The target is a thioesterase from Paenibacillus.

Target sequence: MSNEQNLQWDELEARAQSSFWGYLGCELVHADEKEVILRLDAKAHHLNMIGIVHGGVLSSLLDNAMGIAASEYKQDPNIVTGSLNVNFLRPMKAGILEVRAHVVHATKRVLTLQGTVVNEHGELGTMATGTFHVRGQRAGG

Starting minibinder sequence: SVEEAREALKRLRKARSEISRALYELLKEAEKRAREGGISPEEVRELYHAISDFNRHMFGFLIRANAIIKELE

In silico complex, binder last:
């Protein structure tokens, strides 16, 4: 009973593929404790009404990248977003977006992360900071 | 023993980090070759999708392995 409550990998993988991650089309191209790199091939449905990549899409990419980086750093899937501050520096067009995130500072329960989104030409279009929290800290658990 | 399992997991994480970096560098080289006309853009896309599949499975596997070892403690 307790083992099944803590880790339901097959269910989590299926949920990730059918969830917002899968809907967005995220691809994890690199991951370790130093940094996470995601890519998205931004298509028409990722654009806002004026034809540039939706700010919500960019924010969601950064949130996902930071969350994975936090989980890698702590080796713990129970990570939740506390805050996300996103700066949209220039319009980003459809095509390949590359998102990078890394841990800047960590305590036992709180991590601070940075992330960026660049286009196919390496041009910085979006940057962010975020705080993430480790949930459910219990000894002997 | 639990200590032996923990050590094995540390080695796995280190190896995964090295493989992930190497795969990303391979992707960058493939992209360079595609710009030079040496391989097709479709071949590059297939490569990065395969890399993404690998990274997703390794991410989940390592998290699960860590959780299992914690249960033994």
């Amino acid at each position: 009973m307790s083992n099944e409550q803590n880790l339901q990998w097959d269910e989590l993988e299926a949920r990730a593929q059918s969830s917002f991650w899968g809907y967005l089309g995220c691809e994890l191209v690199h991951a370790d404790e130093k940094e996470v790199i995601l890519r998205l091939d931004a298509k028409a449905h990722h654009l806002n009404m004026i034809g540039i990549v939706h700010g919500g899409v960019l924010s969601s990419l950064l949130d996902n990248a930071m969350g994975i980086a936090a989980s890698e750093y702590k080796q713990d899937p129970n990570i939740v977003t506390g805050s996300l501050n996103v700066n949209f520096l220039r319009p980003m067009k459809a095509g390949i977006l590359e998102v990078r995130a890394h841990v800047v500072h960590a305590t036992k329960r709180v991590l601070t992360l940075q992330g960026t989104v660049v286009n196919e030409h390496g041009e910085l279009g979006t940057m962010a900071t975020g705080t993430f929290h480790v949930r459910g800290q219990r000894a002997g658990g | 023993s639990v200590e032996e399992a923990r050590e094995a997991l540390k080695r796995l994480r280190k190896a995964r980090s090295e493989i992930s970096r190497a795969l990303y560098e391979l992707l960058k080289e493939a992209e360079k070759r595609a710009r030079e006309g040496g391989i097709s853009p479709e071949e590059v896309r297939e490569l990065y999708h395969a890399i993404s599949d690998f990274n997703r499975h390794m991410f989940g596997f390592l998290i699960r392995a860590n959780a299992i070892i914690k249960e033994l403690e």

The structures and binding outcomes here are all predictions, with no experimental measurements behind them.

## Arg64Ala

What does the binder mutation Arg64Ala do to the interaction with the target?

Prediction: Nothing notable; the interaction holds. Arg64, on the binder's second helix, rests against target Trp9, and alanine does too, so the long charged side chain seems dispensable. The starting design remains the parent sequence, on which the next variant is built.

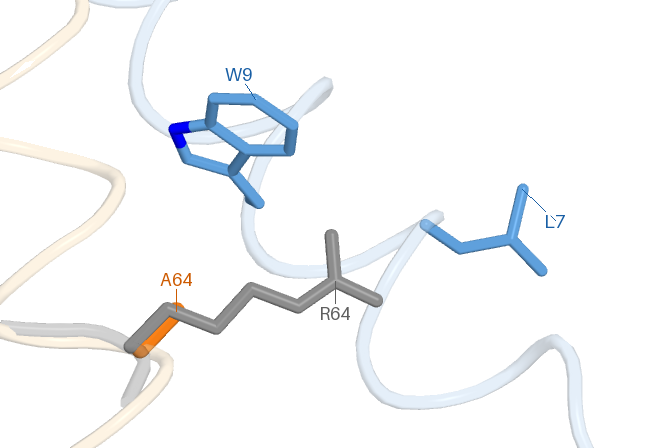
Arg64Ala near target Leu7 and Trp9, with the old side chain gray, the new one orange and target residues blue. Dashes in these pictures mark polar contacts in a single prediction; the text follows the consensus of the predictions, so the two can differ.

## Arg13Asp

Claim: the Arg13Asp variant binds better than the parent sequence. Agree or disagree?

Prediction: Disagree; it binds far worse and is dropped. Arg13, on the binder's first helix, forms a salt bridge with target Glu33 and touches target Gln75. Aspartate loses both and puts a negative charge near target Glu72, probably replacing attraction with repulsion.

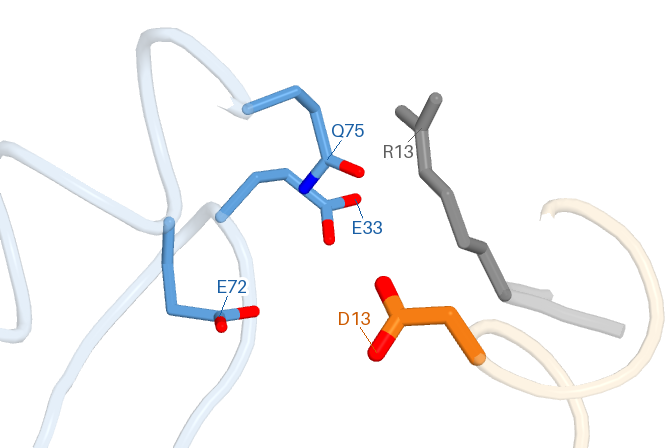
Arg13Asp with target Glu33, Glu72 and Gln75.

## Asp53Arg

Asp53Arg: keep or toss?

Prediction: Keep; binding improves, and the mutation joins the parent sequence. Neither residue at this second-helix position touches the target consistently. Nearby, binder Arg56 gains a salt bridge to target Glu27, while binder His57 and Phe61 meet target Glu13 and Trp9, respectively. Reversing the charge may suit this acidic surface.

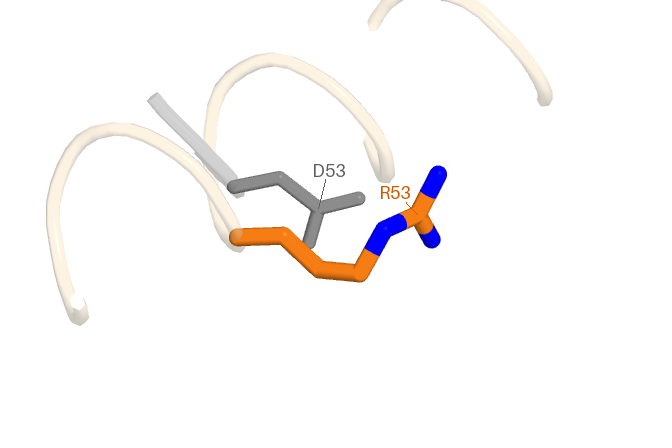
Asp53Arg, with no target residue close enough to draw.

## Ile63Phe

Is the Ile63Phe variant a weaker or stronger partner for the target?

Prediction: Weaker, so isoleucine stays. From the second helix, it nestles against target Leu12, Gln75, Asp76 and Pro77. Phenylalanine trades Leu12 for target Ser71, and binder Arg56 loses its hydrogen bond to target Gln17. The larger ring may shift the helix.

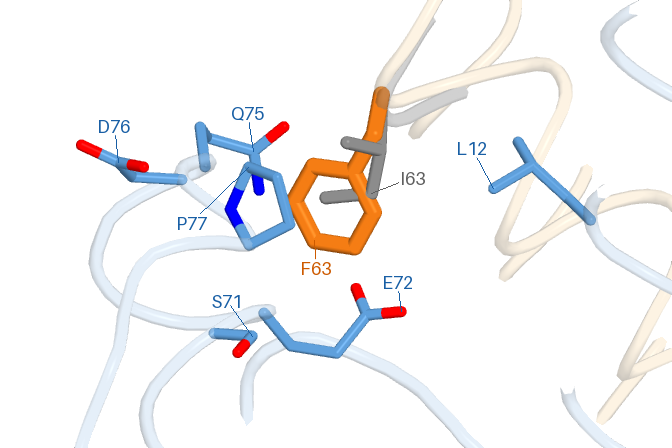
Ile63Phe with target Leu12, Ser71, Gln75, Asp76 and Pro77.

## Arg45Lys

What does Arg45Lys do to the interaction?

Prediction: Little; it holds, and the parent sequence stands. Neither side chain has a lasting target contact from this spot on the second helix, and the positive charge is preserved.

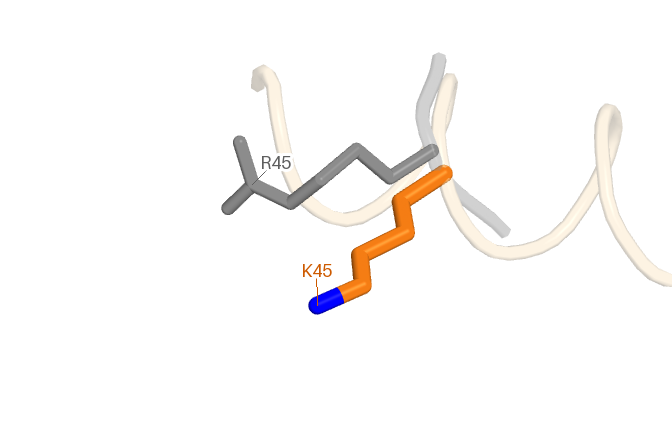
Arg45Lys, with no target residue within drawing range.

## Tyr24Ile

Claim: the Tyr24Ile variant is a better binder than the parent sequence. Do you agree?

Prediction: No; it binds worse, and tyrosine stays. This first-helix ring lies against target Val29, His30, Ile37 and Glu98, with hydrogen bonds to target Glu98 and Arg100. Isoleucine, shorter and without a hydroxyl, retains only His30, which likely explains the decline.

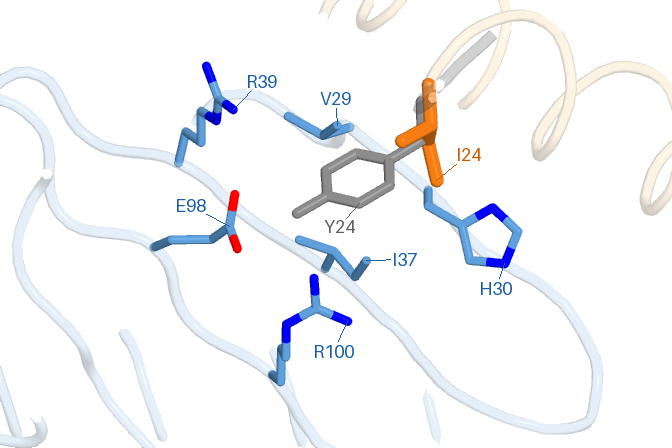
Tyr24Ile with target Val29, His30, Ile37, Glu98 and Arg100.

## Phe61Leu

Phe61Leu: keep or toss, as far as binding goes?

Prediction: Either; binding is about the same, and phenylalanine stays. Its ring on the second helix meets target Trp9, which leucine only grazes. Binder Ala65 and Ile68 also lose Trp9, suggesting that this patch contributes little.

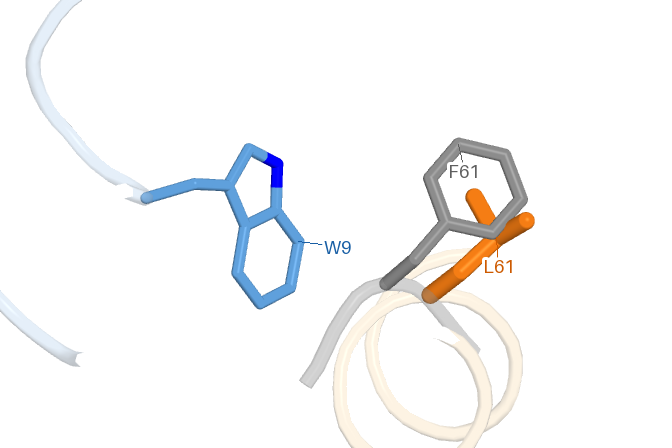
Phe61Leu beside target Trp9.

## Arg56Ile

Does Arg56Ile make a weaker or stronger partner?

Prediction: Stronger, and this variant becomes the parent sequence. Arg56, on the binder's second helix, forms salt bridges with target Glu13 and Glu27 and a hydrogen bond with target Gln17. Isoleucine gives these up but sits against target Leu12, Glu13, Trp21 and Leu28, and binder Phe59 also reaches Leu12. This largely hydrophobic patch may prefer a side chain that is easier to bury.

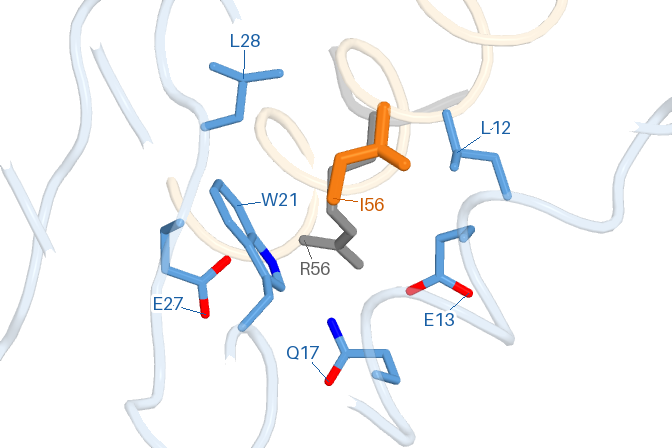
Arg56Ile with target Leu12, Glu13, Gln17, Trp21, Glu27 and Leu28.

## Arg45Leu

How does Arg45Leu affect the interaction?

Prediction: It loosens it, so arginine stays. Neither residue engages the target steadily, and although binder Phe59 loses target Leu12, the contacts offer no clear explanation. Since lysine is tolerated here, positive charge may help at a distance.

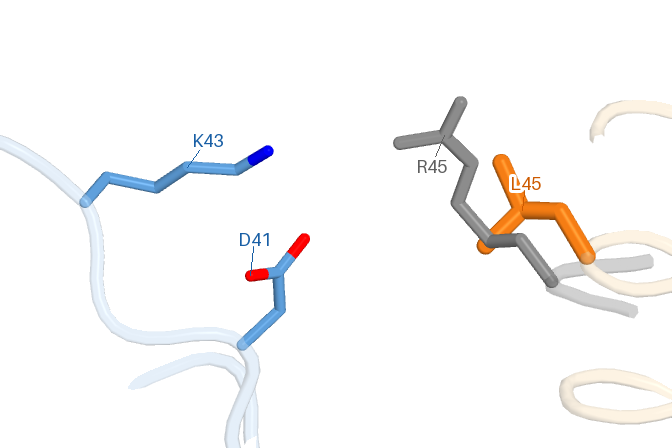
Arg45Leu with target Asp41 and Lys43.

## Gly60Phe

Claim: the Gly60Phe variant outbinds the parent sequence. Agree or disagree?

Prediction: Disagree; it is about equal, and glycine stays. Phenylalanine turns a glancing second-helix contact with target Leu12 into a full one. However, binder Ile56 and Phe59 lose Leu12, so the ring may merely replace its neighbors' packing.

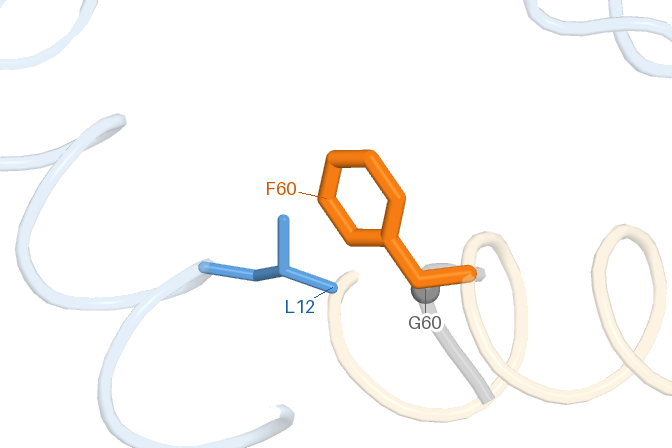
Gly60Phe beside target Leu12.

## Ser17Pro

Should we keep or toss Ser17Pro?

Prediction: Toss; binding worsens greatly. Binder Ser17 hydrogen-bonds to target Asp32, whereas proline only touches it. Lacking a backbone amide hydrogen, proline may also distort the first helix, consistent with binder Arg13 and Tyr24 losing packing against target Gln75 and Glu98, respectively.

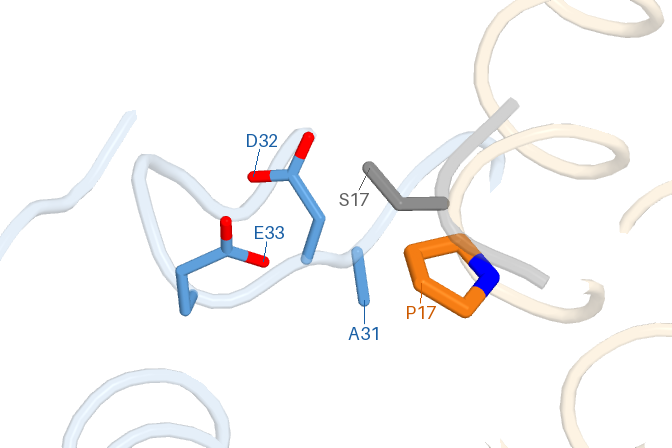
Ser17Pro with target Ala31, Asp32 and Glu33.

## Arg64Gln

Is the Arg64Gln variant a weaker or stronger partner?

Prediction: Apparently neither, so arginine stays. Glutamine leaves target Trp9 and hydrogen-bonds to target Gln8. Together with the alanine variant, this suggests a permissive position.

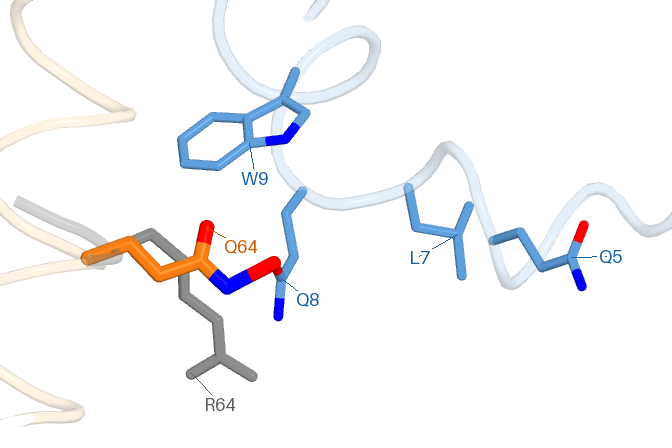
Arg64Gln with target Gln5, Leu7, Gln8 and Trp9.

## Tyr48Met

What does Tyr48Met do to the interaction?

Prediction: It tightens it, and the mutation enters the parent sequence. Tyrosine, on the second helix, leans on target Glu27 alone. Methionine keeps that contact and adds target Val29 and Arg39. Its flexible chain probably fits this strand surface better than a rigid ring.

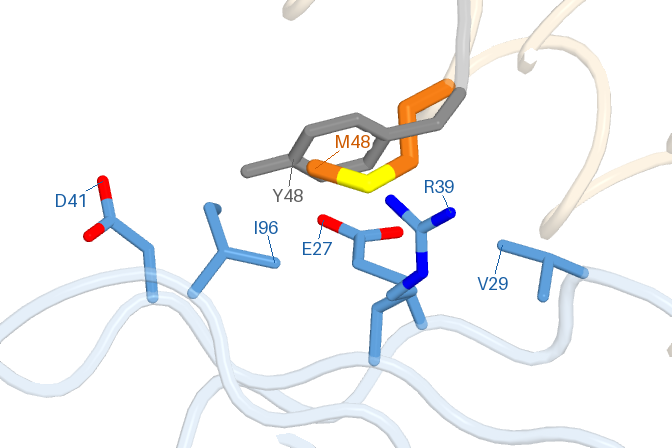
Tyr48Met with target Glu27, Val29 and Arg39.

## His57Val

Claim: the His57Val variant binds better than the parent sequence. Do you agree?

Prediction: No; the two are about level, and histidine stays. From the second helix it brushes target Trp9 and Asp10, while valine skims target Glu13. Such light contacts seem to matter little.

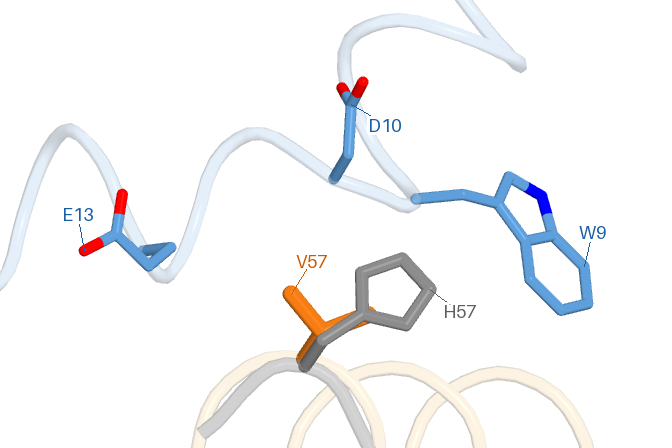
His57Val with target Trp9, Asp10 and Glu13.

## Ile68Thr

Ile68Thr: keep or toss?

Prediction: Either; binding is essentially unaffected, and isoleucine stays. Near the end of the second helix, the smaller, polar threonine loses the contact with target Trp9, which again looks peripheral.

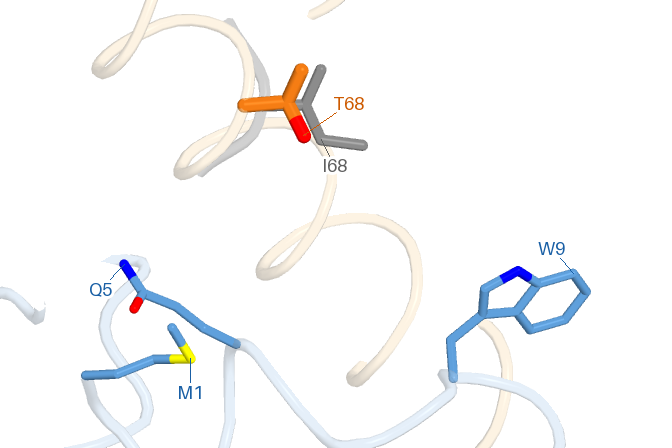
Ile68Thr with target Met1, Gln5 and Trp9.

## Arg21Val

Does Arg21Val give the target a weaker or stronger partner?

Prediction: Neither, it appears, and arginine stays. On the first helix, it hydrogen-bonds to target His30 and forms a salt bridge with target Glu35, but lies near the like charge of target Arg100. Valine only grazes His30, so lost attraction and relieved repulsion may cancel.

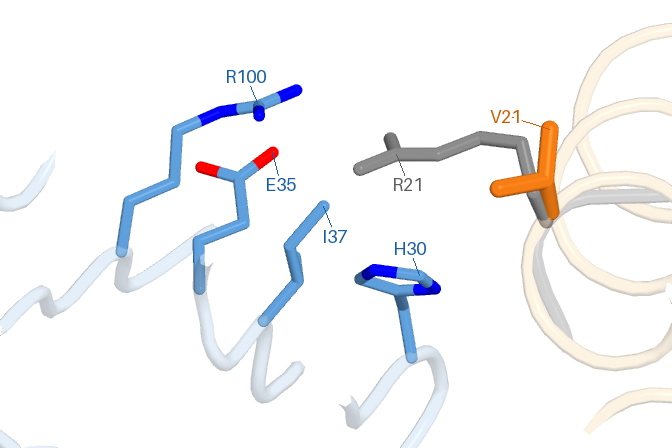
Arg21Val with target His30, Glu35, Ile37 and Arg100.

## What the target wants

The best design carries Asp53Arg/Arg56Ile/Tyr48Met. It is predicted to bind far better than the start, with a confidently modelled interface.

Final sequence: SVEEAREALKRLRKARSEISRALYELLKEAEKRAREGGISPEEVRELMHAISRFNIHMFGFLIRANAIIKELE

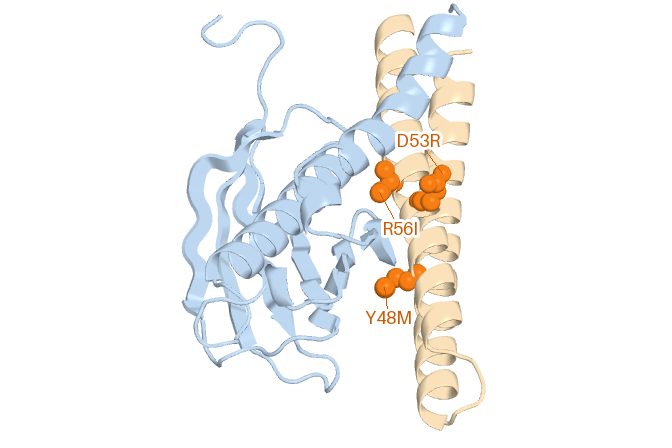
The final complex, with the target pale blue, the binder pale orange and the mutated side chains as orange spheres.

On the binder's first helix, the predictions favor arginine at 13 near an acidic patch, a hydrogen-bonding serine at 17, and tyrosine at 24 for both packing and hydrogen bonds. On the second, they favor nonaromatic hydrophobic residues: methionine at 48 over target Val29, isoleucine at 56 against target Leu12, Trp21 and Leu28, and isoleucine at 63 beside the target's Gln75 loop. Positive charge appears useful at binder positions 45 and 53, and in the final model Arg53 touches target Glu13. Binder Arg16, Ser20, Ser52, Asn55 and Phe59 also line the interface, though no variant tests them.

Binder positions 21, 57, 60, 61, 64 and 68 tolerate the mutations tried without predicted gain. The predictions disfavor isoleucine at 24, leucine at 45 and phenylalanine at 63, and most of all aspartate at 13 and proline at 17.